# Tuning an antibody against a Streptomyces transcriptional regulator

The target, from a Streptomyces BlaI/MecI/CopY family transcriptional regulator: MGAGTPATAVRRGRRRASGALECEVLAALRRAGTPLTPREVQRELPGALTYCTVVIILRRLHGKHMLTRTPRGRGYAYAAV

The starting antibody Fv: VH: QVQLQESGPGLVKPSETLSLTCTVSGFSLSTGQSHWVRQAPGKGLEWLGVINALGITKYNTPFTSRLTISVDTSKNQFSLKLSSVTAADTAVYYCARSGLTSDYHWGQGTLVTVSS VL: EIVLTQSPDFQSVTPKEKVTITCRASQSVFSYLHWYQQKPDQSPKLLIKHATTLLSGIPSRFSGSGSGTDFTLTINSLEAEDAATYYCQQDLMLPLTFGQGTKLEIK

The site spans a target helix carrying C23, E24, R30 and R31, the loop after it, nearby E44, and the end of the chain at A79 to V81. HC and LC mark the antibody's heavy and light chains, each numbered sequentially.

All structures and binding changes here are computed, not measured. Each variant is compared with the baseline, the best design so far.

## 1. HC T31L

Problem: HC T31, in CDR-H1, rests against target T34. Is HC T31L expected to keep, gain or lose binding?

Solution: It is expected to lose binding. The model cannot place it reliably; perhaps leucine is too bulky beside this loop.

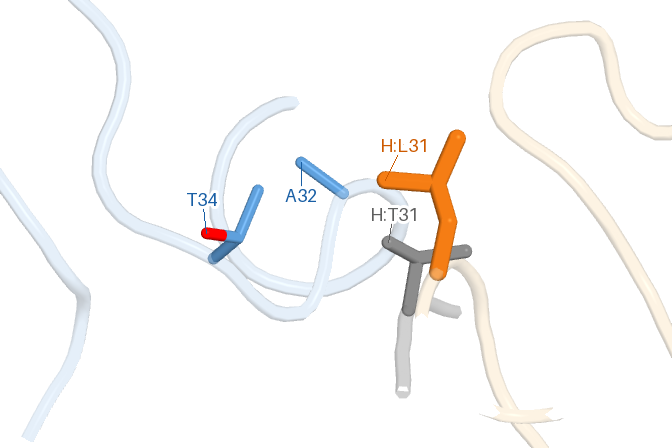
HC T31L near target A32 and T34, with the old side chain gray, the new one orange and target residues blue. These views use one predicted model apiece and draw its polar contacts as dashes; a bond that most other predictions lack is treated as absent in the text.

## 2. LC L92I

Problem: LC L92, in CDR-L3, touches target C23 and E24, and its backbone hydrogen-bonds to target R30. Does LC L92I strengthen or weaken the complex?

Solution: Neither, by prediction. Isoleucine keeps those contacts, suggesting that a similarly sized hydrophobic residue serves equally well. The baseline retains leucine.

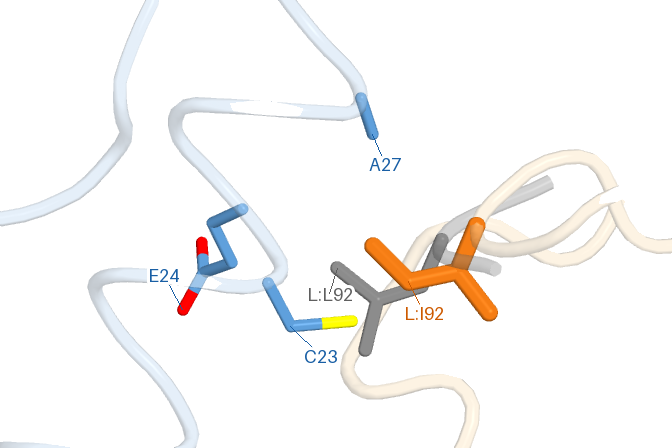
LC L92I with target C23, E24 and A27.

## 3. HC S102T

Problem: HC S102, in CDR-H3, only grazes target R31. How does HC S102T compare with the baseline?

Solution: It probably matches the baseline, and is not kept. Threonine packs against target R31, but the HC L100 backbone loses its hydrogen bond to that arginine. The changes may cancel.

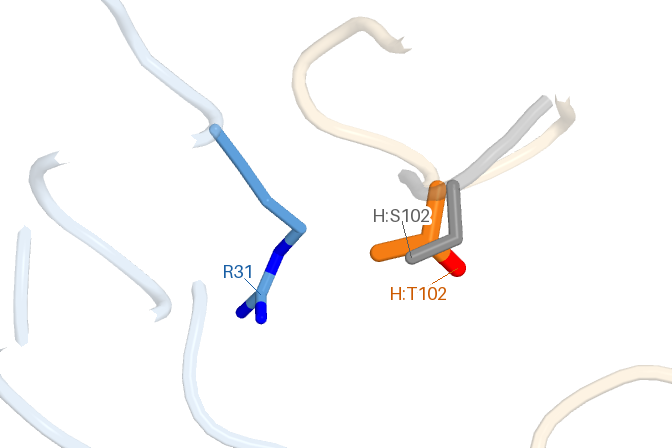
HC S102T beside target R31.

## 4. HC L100F

Problem: HC L100, in CDR-H3, contacts target R31, A32 and E44, with a backbone hydrogen bond to the arginine. What does HC L100F do to affinity?

Solution: Predicted affinity is about the same, so leucine stays. Phenylalanine preserves the hydrogen bond and trades packing against target R31 for target L36, apparently an even exchange.

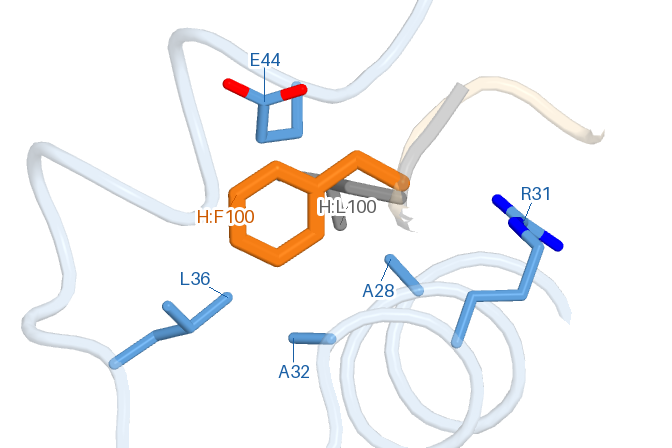
HC L100F among target R31, A32, L36 and E44.

## 5. HC G32A

Problem: HC G32, in CDR-H1, shares a backbone-to-backbone hydrogen bond with target A32. Does binding get better or worse with HC G32A?

Solution: Far worse, the prediction says, and no dependable pose emerges. Such a close backbone approach may leave no room for a methyl group, or may require a conformation that favors glycine.

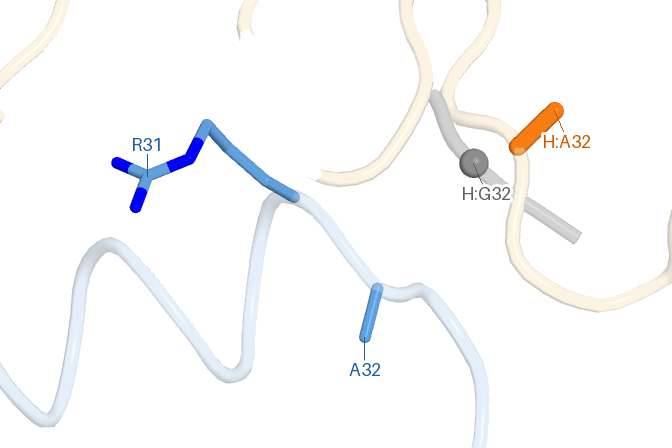
HC G32A overlaid on the baseline pose, with target R31 and A32.

## 6. LC Y32R

Problem: LC Y32, in CDR-L1, hydrogen-bonds to target E24 and lies against both it and target R31. Would LC Y32R bind better or worse than the baseline?

Solution: Much worse; predicted binding drops sharply and the pose is uncertain. Arginine could in principle pair with the glutamate, but losing the ring and adding positive charge near target R31 probably cost more.

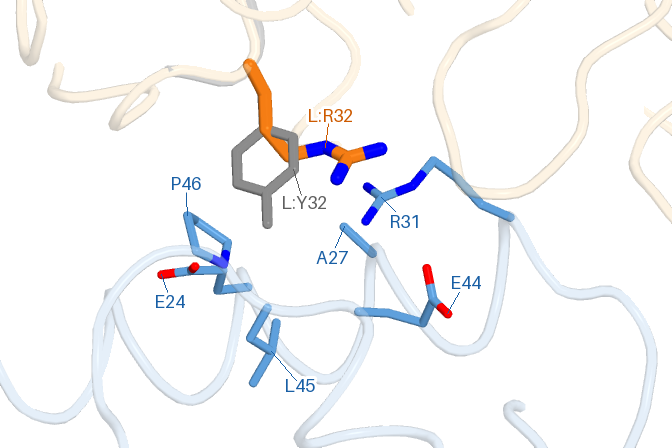
LC Y32R overlaid on the baseline pose, with target E24, R31 and E44.

## 7. LC L92E

Problem: LC L92 sits against target C23 and E24. Should LC L92E keep, gain or lose binding?

Solution: A large loss is predicted, with no reliable placement. A likely cause is negative charge entering a hydrophobic contact beside target E24, itself negative.

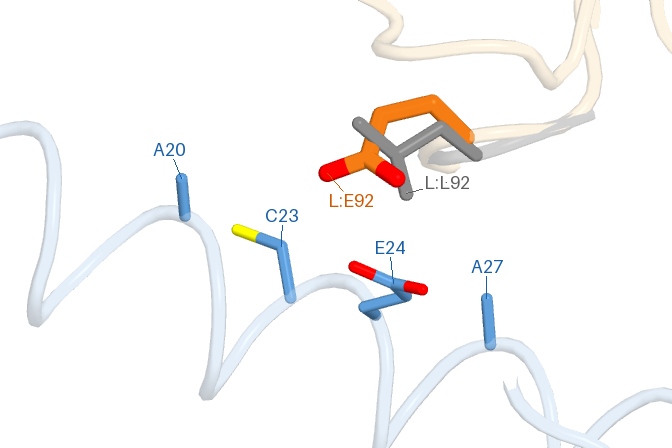
LC L92E overlaid on the baseline pose, with target C23, E24 and A27.

## 8. LC L92S

Problem: LC L92S puts a small polar residue where leucine meets target C23 and E24. Does it strengthen or weaken the complex?

Solution: It greatly weakens the modelled complex, leaving its geometry uncertain. Serine is uncharged, so lost hydrophobic packing may be damaging enough by itself.

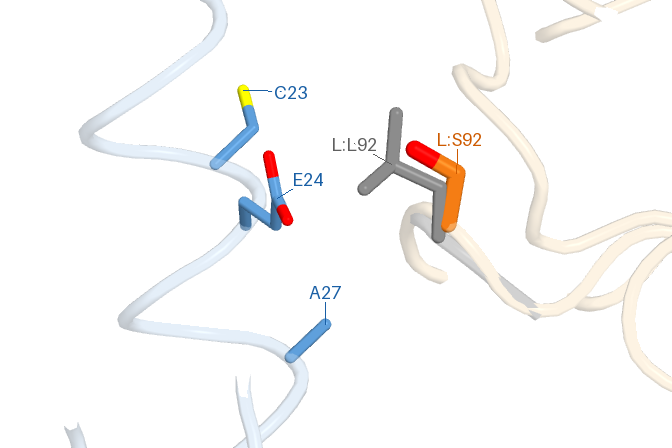
LC L92S overlaid on the baseline pose, with target C23, E24 and A27.

## 9. LC L94T

Problem: LC L94, in CDR-L3, leans on target R30. How does LC L94T fare against the baseline?

Solution: It probably underperforms. There is no trustworthy pose to inspect, but the shorter, more polar threonine may cover arginine's hydrocarbon stem less well.

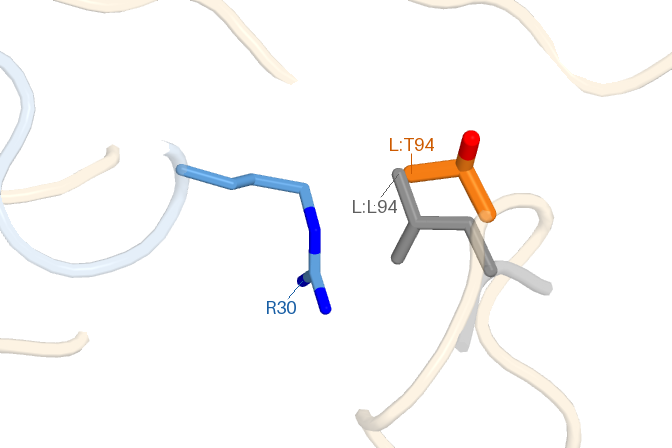
LC L94T beside target R30.

## 10. HC I56M

Problem: HC I56, in CDR-H2, just brushes target A80 and V81. What does HC I56M do to affinity?

Solution: It raises predicted affinity and becomes the baseline. Methionine packs against target A79, A80 and V81, probably because its longer, flexible side chain can reach this nonpolar patch. Elsewhere, HC L54 gains contact with target P35 and HC K58 packs against target V81, while HC Q33 and LC Y32 lose their packing against target R31.

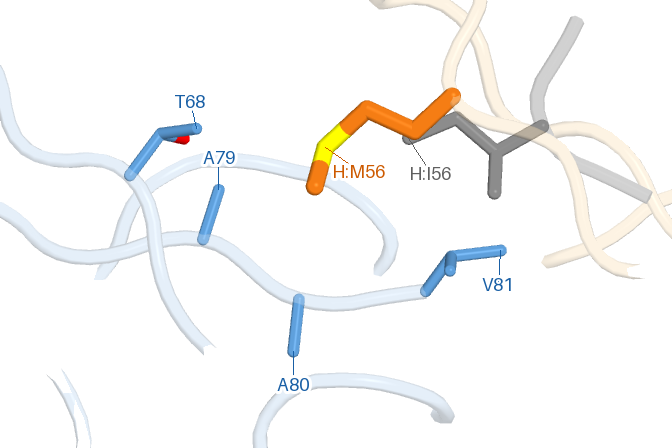
HC I56M with target T68, A79, A80 and V81.

## 11. LC L92S with HC M56 in place

Problem: LC L92 now touches target C23 and retains its backbone hydrogen bond to target R30. Does binding get better or worse with LC L92S here?

Solution: It is again predicted to be far worse, without a settled pose. The methionine apparently cannot compensate for losing this leucine.

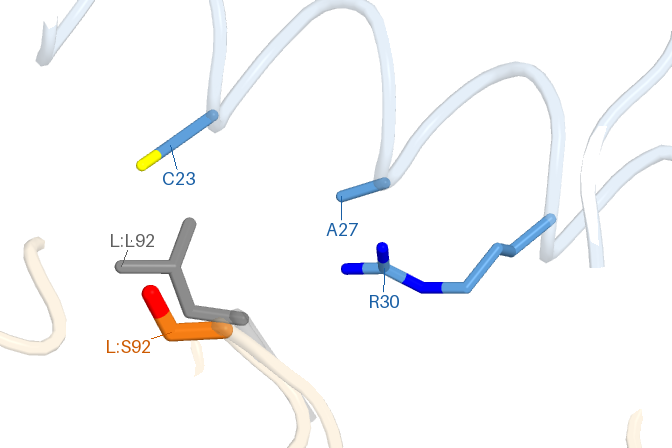
LC L92S overlaid on the baseline pose, with target C23, A27 and R30.

## 12. HC A53H

Problem: HC A53, in CDR-H2, makes only glancing contact with target G33. Would HC A53H bind better or worse than the baseline?

Solution: Much worse; computed binding falls steeply and the placement is unreliable. Light contact need not mean spare room, and histidine's ring may crowd the target loop.

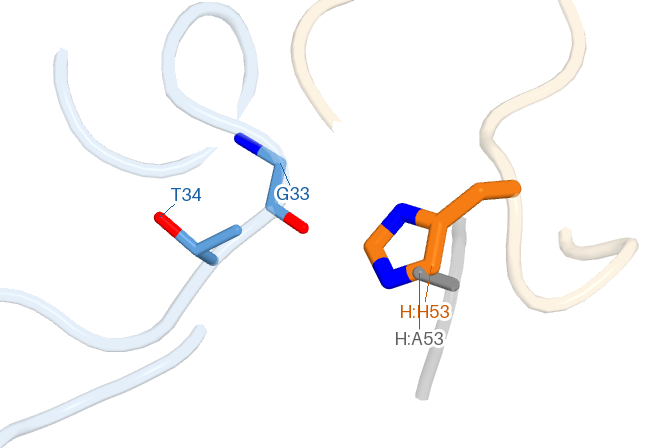
HC A53H near target G33 and T34.

## 13. HC L100F with HC M56 in place

Problem: HC L100 still meets target R31, A32 and E44. Is HC L100F expected to keep, gain or lose binding on this baseline?

Solution: This time it is expected to lose binding. Its packing partners and backbone hydrogen bond are unchanged, so the contacts do not explain the drop. A substitution that is neutral in one background may be costly in another.

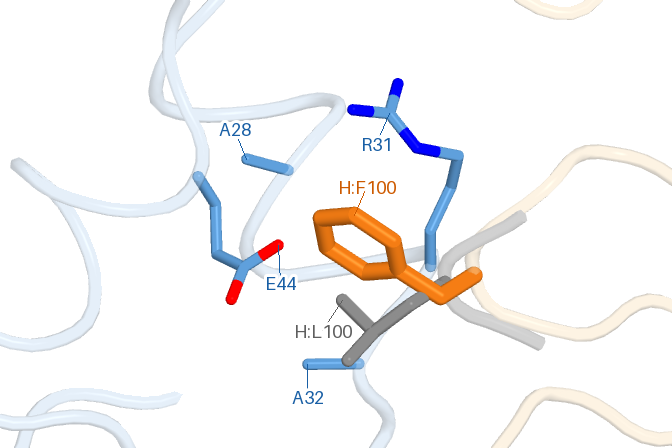
HC L100F among target A28, R31, A32 and E44.

## 14. LC L92Y

Problem: LC L92Y replaces the leucine against target C23 with an aromatic residue. Does it strengthen or weaken the complex?

Solution: It severely weakens the predicted complex, and no convincing pose results. Tyrosine is probably too large for a spot that seems to suit medium-sized aliphatic side chains.

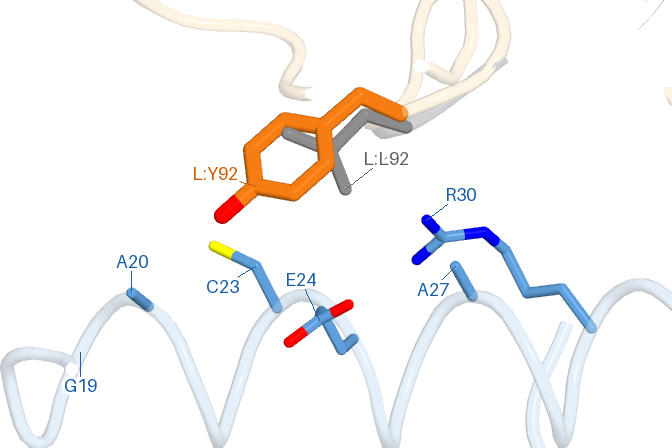
LC L92Y overlaid on the baseline pose, with target C23, E24, A27 and R30.

## 15. HC T57W

Problem: HC T57, in CDR-H2, scarcely reaches target V81. How does HC T57W compare with the baseline?

Solution: It probably outperforms the baseline, and is carried forward. Tryptophan also only skims target V81, so direct contact does not explain the gain. HC L54 picks up target T34, LC L92 regains target E24, and HC K58 stops packing against target V81, which may reflect a small shift in how the antibody sits.

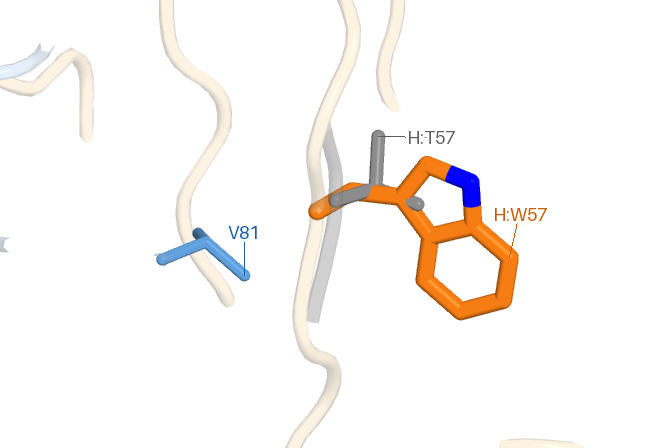
HC T57W beside target V81.

## 16. LC F30E

Problem: LC F30, in CDR-L1, lies against target R16, A20 and E24. What does LC F30E do to affinity?

Solution: It sharply reduces predicted affinity, leaving the pose in doubt. Repulsion from target E24 and lost nonpolar surface may outweigh any attraction to target R16.

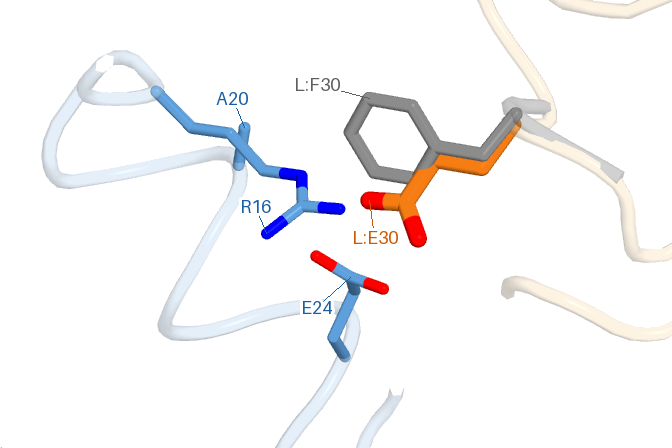
LC F30E overlaid on the baseline pose, with target R16, A20 and E24.

## 17. LC F30I

Problem: LC F30I swaps the same ring, against target R16, A20 and E24, for a branched aliphatic group. Does binding get better or worse?

Solution: Better, by prediction, and the substitution is kept. Isoleucine touches only target E24, and HC L100 stops packing against target R31. These lost contacts do not explain the gain, though a compact hydrophobic residue may fit the helix more easily.

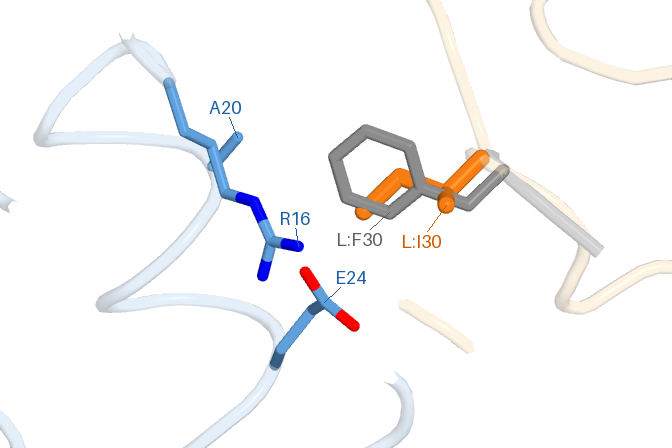
LC F30I with target R16, A20 and E24.

## What this target wants from a binder

The best design is HC I56M + HC T57W + LC F30I, predicted to bind far better than the start, with a confidently modelled interface.

Its sequence: VH: QVQLQESGPGLVKPSETLSLTCTVSGFSLSTGQSHWVRQAPGKGLEWLGVINALGMWKYNTPFTSRLTISVDTSKNQFSLKLSSVTAADTAVYYCARSGLTSDYHWGQGTLVTVSS VL: EIVLTQSPDFQSVTPKEKVTITCRASQSVISYLHWYQQKPDQSPKLLIKHATTLLSGIPSRFSGSGSGTDFTLTINSLEAEDAATYYCQQDLMLPLTFGQGTKLEIK

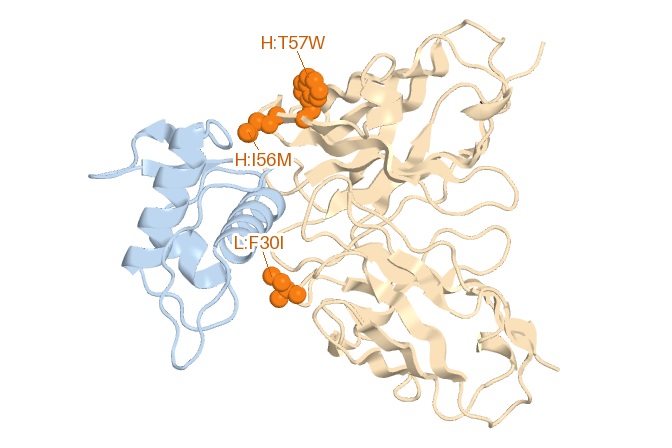
The final complex, with the target pale blue, the binder pale orange, and the side chains from HC I56M + HC T57W + LC F30I as orange spheres.

Along the target helix, the predictions favor medium-sized hydrophobic residues: isoleucine at LC 30, leucine or isoleucine at LC 92 against target C23 and E24, and leucine at LC 94 against target R30. They also favor keeping LC Y32, which hydrogen-bonds to target E24.

Where the helix runs into the loop, they favor the small residues HC T31, HC G32 and HC A53, with HC L100 bridging target A32 and E44. At the target's A79 to V81 patch, methionine is preferred at HC 56, alongside tryptophan at HC 57, whose benefit appears indirect.

The predictions argue against glutamate at LC 30 or LC 92, arginine at LC 32, smaller polar residues at LC 92 or LC 94, and tyrosine at LC 92. They also disfavor extra bulk beside the target loop, and phenylalanine at HC 100 is neutral at best.